# Substitutions at the interface of a minibinder and a DUF5655 protein

The target was a DUF5655 domain-containing protein from Candidatus Marsarchaeota, possibly a single domain of it, with the sequence: MIHISKQMTVKGVQTRVYEYITNYLEKLGYEIVQKNEPFIVISRKKGQYLLNNASYELWLTIALAGESFVNVFLDYQLRKADEAKKSNNGHVMISNSNEILSEIEKQYEYLWTLLTKYYTD

The starting design was a minibinder of 73 residues: SEAEQAEIEKQLVPAVGKTKKLLDRILKGELTDAETKRKARETLAVLNPLHEKSPQHFRLVKVMARSNWYLAN

The site lay mainly on the target's β-strands, where hydrophobic Phe39, Ile40, Ile42, Trp59 and Phe73 were joined by polar residues such as Gln7, Asp75 and Arg79. The binder met this surface chiefly through helix 3 and its flanking loops. All structures and binding outcomes were computed predictions of interface quality, untested by experiment. At each step, a script made substitutions in the baseline, the best design so far, and the variant was ranked against it.

## Helix 3 and its polar partners

The first step combined Asp33Arg and His51Asn in helix 2 with Asn68Thr in helix 3. Asp33 had formed a salt bridge with target Arg79, His51 had rested on target Phe39, and Asn68 had hydrogen-bonded to target Gln34. The variant scored far below the baseline and could not be placed reliably on the target. Repulsion between the new arginine and target Arg79 may have contributed, although no substitution was tested alone.

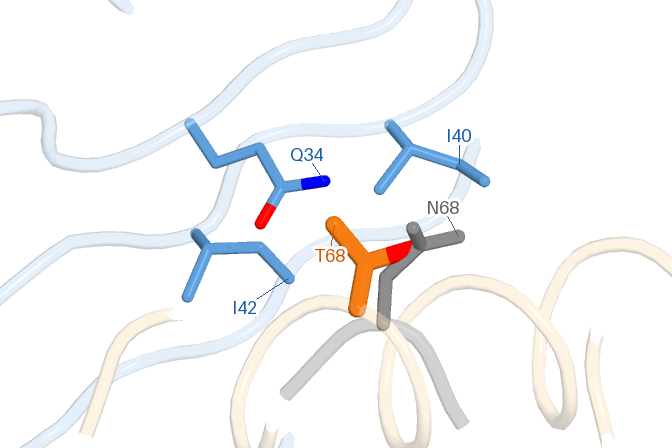
Asn68Thr overlaid on the baseline pose, with the old side chain in gray, the new one in orange, and target Gln34, Ile40 and Ile42 in blue. The close-ups each come from a single predicted structure, whose polar contacts are dashed; the discussion ignores those that don't recur across predictions.

Phe58Tyr, Lys62Arg and Arg66Met followed, all in helix 3. Phe58 had nestled among target Gln7, Ala65, Asn71, Val72 and Phe73. Lys62 had hydrogen-bonded to target Gln7 and lain against Phe73, while Arg66 had paired with target Asp75. Predicted binding was reduced. Tyr58 took over the hydrogen bond to target Gln7 but lost contact with Val72, Arg62 kept only the packing, and Met66 lay against target Phe73 and Asp75. The salt bridges from binder positions 33 and 66 disappeared, so weaker charge pairing and altered ring packing were both plausible causes.

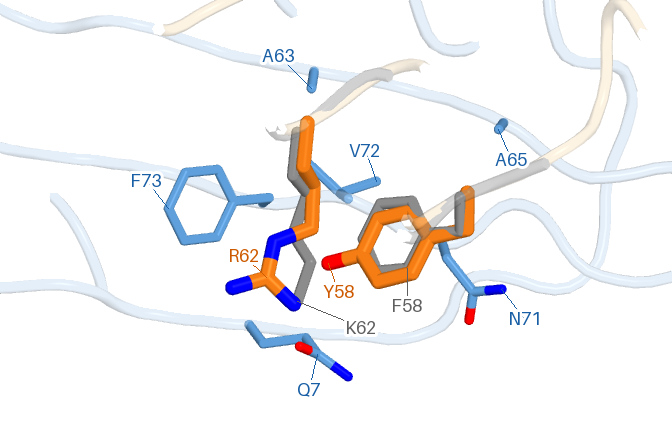
Phe58Tyr and Lys62Arg beside target Gln7, Ala65, Asn71, Val72 and Phe73.

The next step made Val61Thr and Trp69Val in the same helix. Val61 had contacted target Phe39 and Ala63, and Trp69 had covered target Ile42, Trp59, Gln77 and Arg79. The predicted effect was positive, and both substitutions entered the baseline. Thr61 only grazed the surface, whereas Val69 stayed against target Ile42 and Trp59 and hydrogen-bonded to Arg79 through the backbone. Binder Met64 and Arg66 gained packing against target Ile40 and Phe73, respectively, although target Arg79 lost its salt bridge to binder Asp33 and its packing with binder Asn73. Removing the bulky indole may have let the helix settle differently.

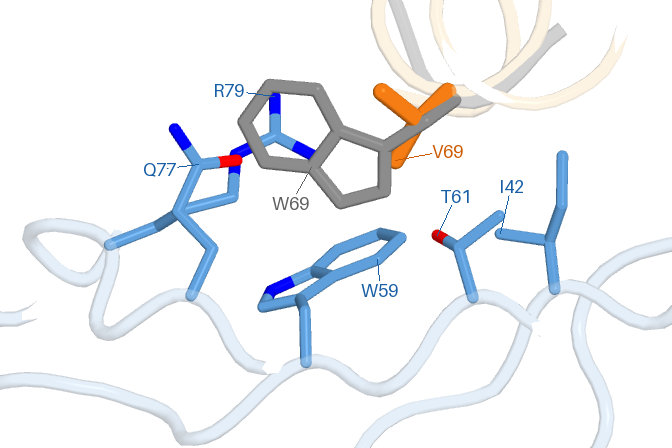
Trp69Val beside target Ile42, Trp59, Gln77 and Arg79.

Ala65Gly and Asn68Leu altered successive turns of helix 3. Binder Ala65 had sat against target Ile40, and in this baseline Asn68 only brushed target Gln34, Ile40 and Ile42. The variant was predicted to bind more weakly. Leu68 reached target Ile40, while Gly65 kept only faint contact with target Ile40 and Thr61. The new packing perhaps failed to offset the loss of a polar group near target Gln34 or the flexibility of glycine.

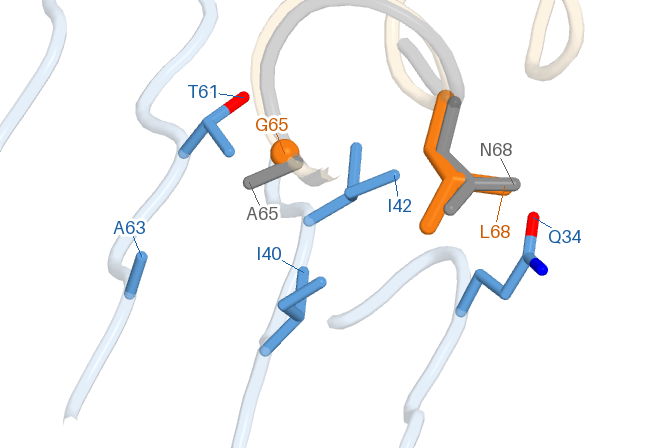
Asn68Leu and Ala65Gly near target Gln34, Ile40, Ile42 and Thr61.

Leu12Ile in helix 1 was then combined with Arg59Glu and Val69Tyr in helix 3. Neither Leu12 nor Arg59 had touched the target consistently, while Val69 had contacted target Ile42, Trp59 and Arg79. Predicted binding was greatly improved, and all three substitutions were carried forward. Tyr69 lay against target Trp59, Gln77 and Arg79, keeping the backbone hydrogen bond to Arg79 and adding another. Binder Ala72 also gained a backbone hydrogen bond to that arginine. A flat ring with a polar hydroxyl seemed well suited to this mixed patch. Ile12 and Glu59 made no lasting contacts, but could have contributed through the fold or overall charge.

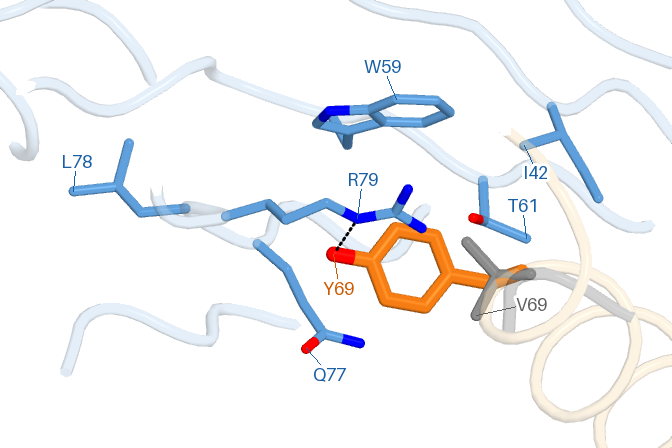
Val69Tyr beside target Ile42, Trp59, Gln77 and Arg79.

## The centre of the site and the loop before helix 3

The following step introduced Pro55Trp in the loop, with Ala65Thr and Tyr69Gln in the helix. Pro55 had leaned on target Phe39, Ala65 on target Ile40, and Tyr69 on the patch around target Arg79. The predicted effect was strongly negative. No dependable binding mode emerged, possibly because larger side chains crowded the interface just as the aromatic ring at position 69 was removed.

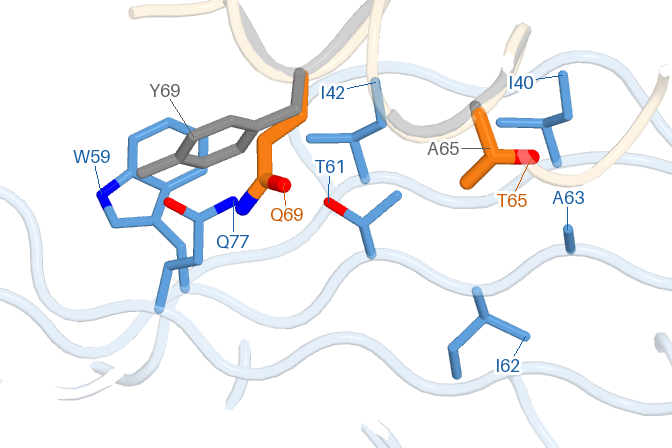
Tyr69Gln and Ala65Thr overlaid on the baseline pose, near target Ile40, Ile42, Trp59 and Gln77.

His51Val, Phe58Ser and Lys62Asn replaced the histidine against target Phe39 and the helix 3 pair that shared target Gln7 and Phe73. This variant scored far below the baseline, and its position on the target was uncertain. All three replacements were smaller, and probably could not span the surface covered by the rings and the long lysine chain.

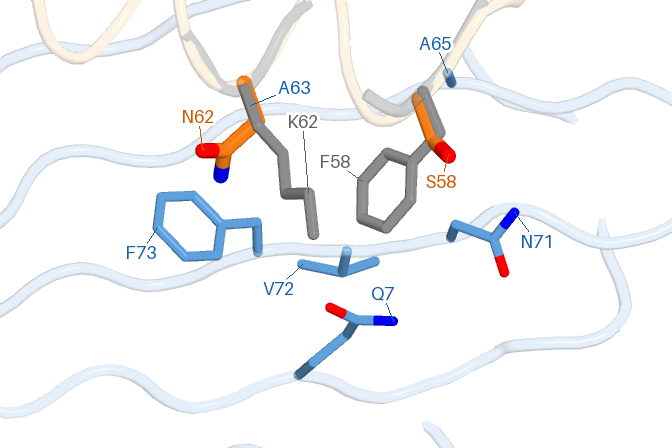
Phe58Ser and Lys62Asn overlaid on the baseline pose, near target Gln7, Asn71 and Phe73.

Gln56Asp was next paired with Ala65Leu. From the loop, Gln56 had hydrogen-bonded to target Gln14 and the backbone of Gly66 while lying against Gly66 and Glu67. Binder Ala65 had faced target Ile40. Predicted binding was sharply reduced, and the modelled complex was unreliable. Aspartate is shorter than glutamine and would bring negative charge near target Glu67, while leucine may have been too large for the space alanine occupied.

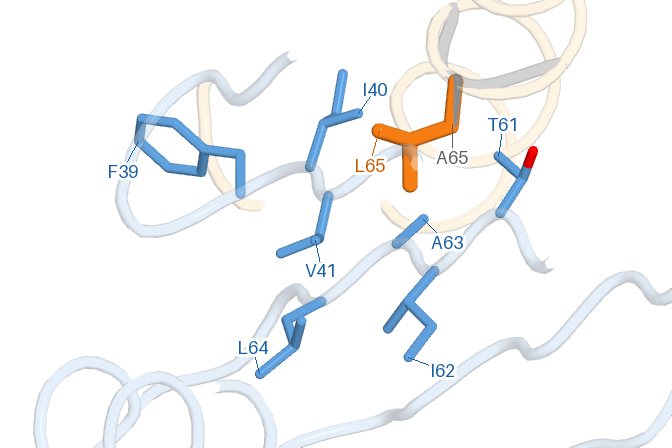
Ala65Leu overlaid on the baseline pose, near target Phe39, Ile40, Thr61 and Ala63.

Another step placed Ala65Leu alongside Phe58Leu and Arg66Ser. The alanine had met target Ile40, and both Phe58 and Arg66 had touched target Phe73. The design was predicted to bind far more weakly. With no well-defined pose, the cause remained conjectural, but crowding at binder position 65 and poorer coverage of target Phe73 were both possible.

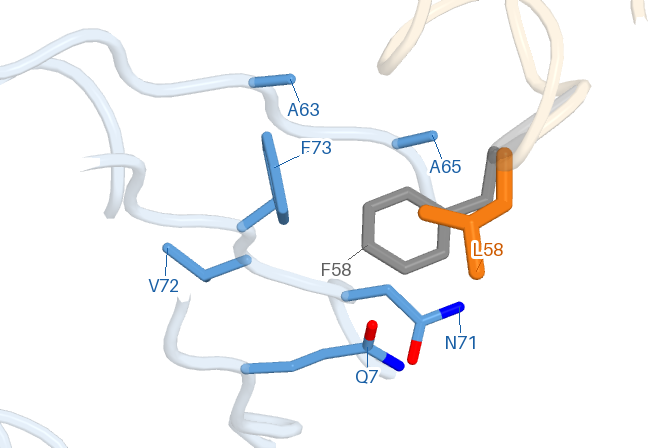
Phe58Leu overlaid on the baseline pose, among target Gln7, Ala65, Asn71, Val72 and Phe73.

Phe58Asn and Lys62Phe came with Asn73Glu at the binder's C terminus. Phe58 and Lys62 had engaged target Gln7 and Phe73, and Asn73 had made a backbone hydrogen bond with target Arg44. The predicted effect was large and negative, and no trustworthy arrangement was found. A ring at position 62 apparently could not stand in for the one at 58, and it lacked lysine's ability to donate a side-chain hydrogen bond.

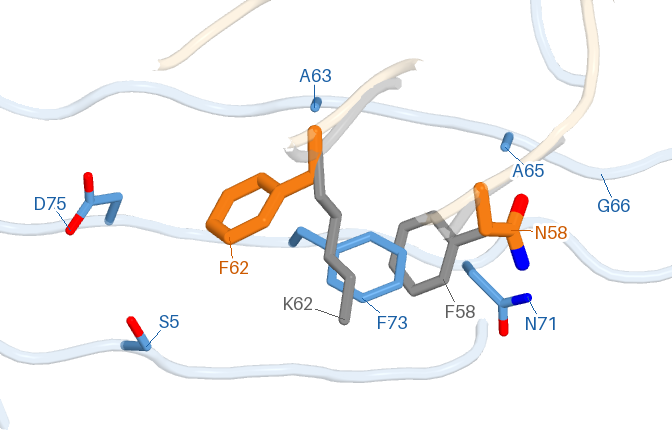
Phe58Asn and Lys62Phe with target Ser5, Ala65, Asn71, Phe73 and Asp75.

Thr61Met and Lys62Trp changed neighbours in helix 3. Binder Thr61 had skimmed target Phe39, Ile40 and Ala63 through Ala65, while Lys62 had reached target Gln7 and Phe73. The pair scored far below the baseline. The binder's placement was unresolved, perhaps because the added bulk held the helix away from the strands or the hydrogen bond to target Gln7 was lost.

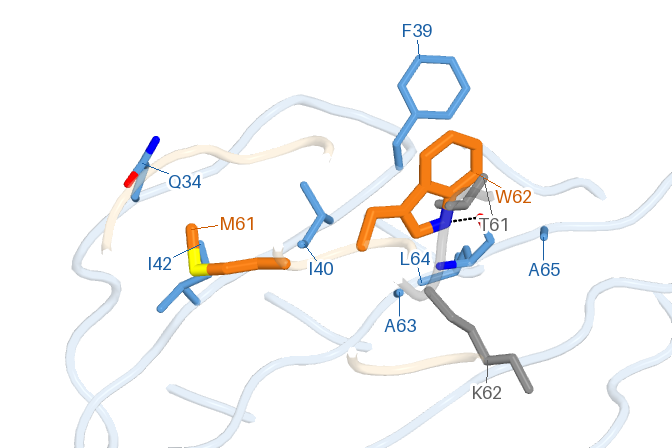
Lys62Trp and Thr61Met with target Gln34, Phe39, Ile40, Ile42 and Ala63.

## The rim of the site and the binder's C terminus

His57Phe and Asn73Glu, in the flanking loops, were made together with Met64Gln in helix 3. His57 had lightly touched target Ala65, Met64 had rested on target Ile40, and Asn73 had hydrogen-bonded to target Arg44 through the backbone. Predicted binding was greatly reduced. New contacts could not be assigned with confidence, although a polar amide would plausibly suit target Ile40 less well than methionine did.

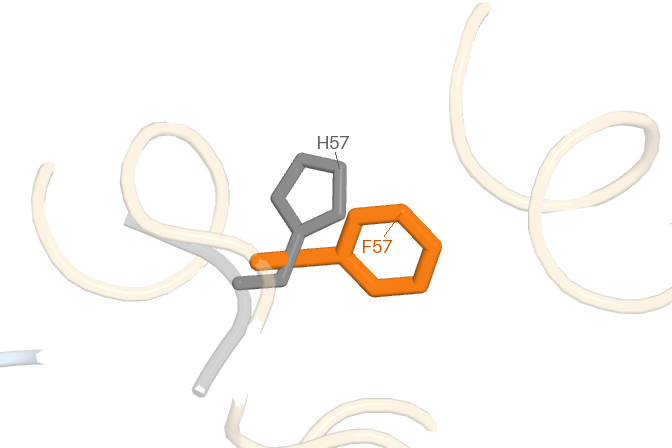
His57Phe overlaid on the baseline pose, with no target residue close enough to be drawn.

Near the end of helix 3, Tyr69Pro and Leu71Ile replaced the ring against target Trp59, Gln77 and Arg79 and a leucine that just reached target Gln34. The variant was predicted to bind much more weakly. It adopted a different pose, in which neither new residue held a steady contact. Proline lacks a backbone amide hydrogen and probably disturbed the helix, in addition to removing the tyrosine's interactions.

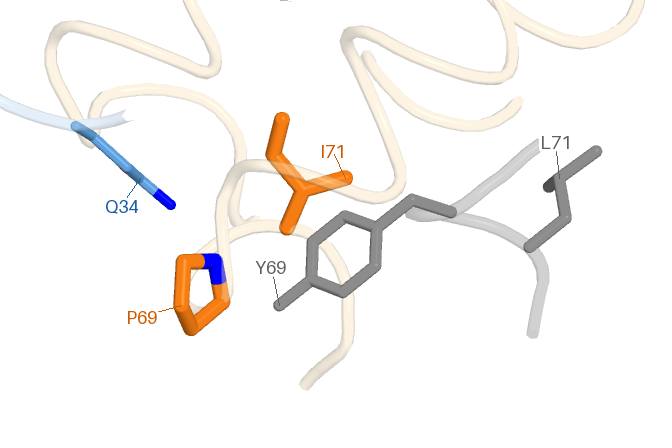
Tyr69Pro and Leu71Ile near target Gln34, with the baseline binder overlaid on the variant's pose.

Ala65Gly was then tried with Asn73Asp, changing the residues that had met target Ile40 and Arg44, respectively. Predicted binding was essentially unchanged, and the baseline was retained. Gly65 made only glancing contact with target Ile40, Ile42 and Thr61, as did Asp73 with target Val33, Arg44, Trp59, Arg79 and Lys85. Attraction between aspartate and those basic residues may have balanced the lost contacts, or those contacts may have mattered little.

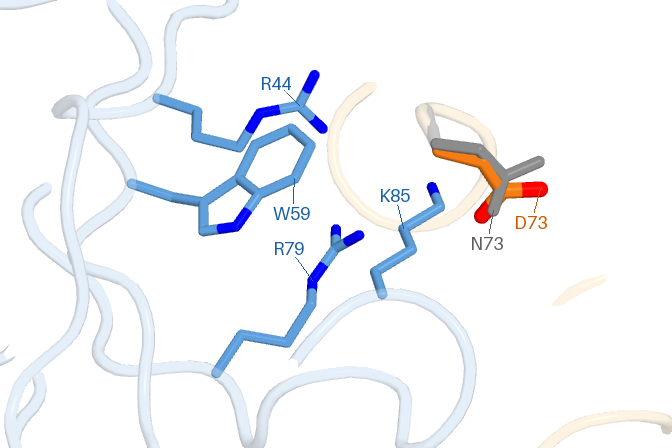
Asn73Asp near target Arg44, Trp59, Arg79 and Lys85.

Leu27Lys in helix 1 accompanied His51Leu in helix 2 and Gln56Thr in the loop. Leu27 had contacted target His3, His51 had lain on target Phe39, and Gln56 had bridged target Gln14 and Gly66. The design scored far below the baseline and yielded no convincing complex. Threonine may have been too short to preserve the loop's hydrogen bonds, but its effect was inseparable from the others.

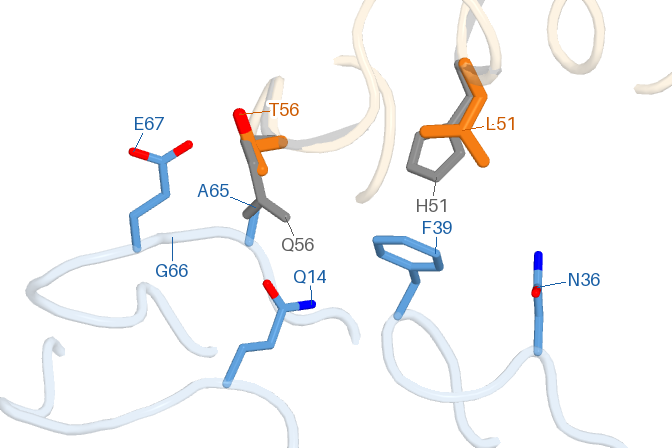
Gln56Thr and His51Leu overlaid on the baseline pose, near target Gln14, Phe39, Gly66 and Glu67.

Phe58Val and Tyr69Asn replaced the rings at opposite ends of helix 3, which had occupied the patches around target Phe73 and Trp59. The predicted effect was strongly negative. Val58 reached only target Ala65 and Asn71, while Asn69 touched target Ile42 and hydrogen-bonded to target Thr61 and Arg79. Binder Thr61 and Arg66 gained packing with target Ala65 and Asp75, respectively, and binder Tyr70 hydrogen-bonded to target Gln77, but binder Ala72 lost its bond to target Arg79. The new contacts apparently did not make up for the missing aromatic surface.

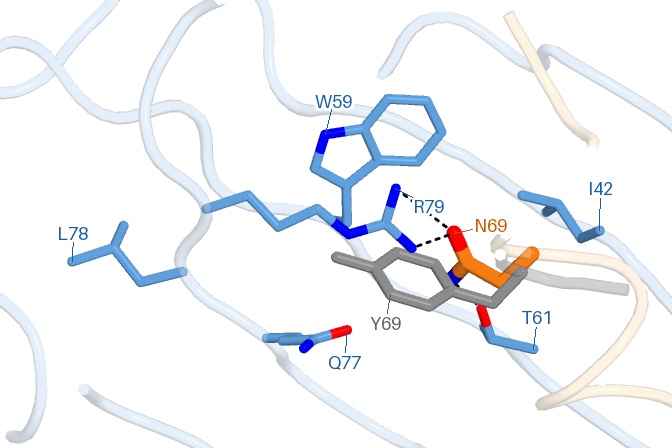
Tyr69Asn beside target Ile42, Trp59, Thr61, Gln77 and Arg79.

## The interface as a whole

The best design carried Leu12Ile, Arg59Glu, Val61Thr and Trp69Tyr, scored far above the start, and had a confidently predicted interface. Its sequence was: SEAEQAEIEKQIVPAVGKTKKLLDRILKGELTDAETKRKARETLAVLNPLHEKSPQHFELTKVMARSNYYLAN

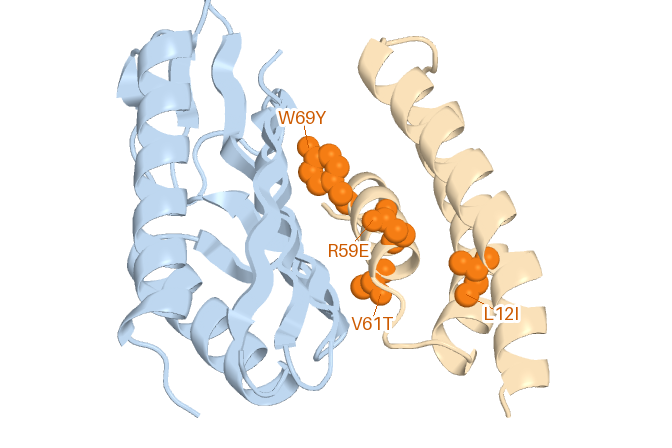
The whole complex, with the target in pale blue, the binder in pale orange, and side chains that differ from the start as orange spheres.

The predictions favored a helix laid across the target's strands with an aromatic residue near each end: Phe58 beside target Val72 and Phe73, and Tyr69 against target Trp59 and Gln77, hydrogen-bonded to Arg79. Between them, they favored a compact residue at binder position 61, a very small one at 65, hydrophobic Met64 against target Ile40, and long, basic Lys62 and Arg66 over target Phe73. Hydrogen bonds from binder Gln56, Lys62, Asn68 and the C-terminal residues completed the modelled interface, with His51 and Pro55 covering target Phe39.

The predictions disfavored variants that removed either aromatic anchor, added bulk at binder positions 61, 62 or 65, shortened Gln56, or put proline into helix 3. The salt bridge from binder Asp33 appeared dispensable. Because every step changed more than one residue, these preferences were inferred from combinations rather than established position by position.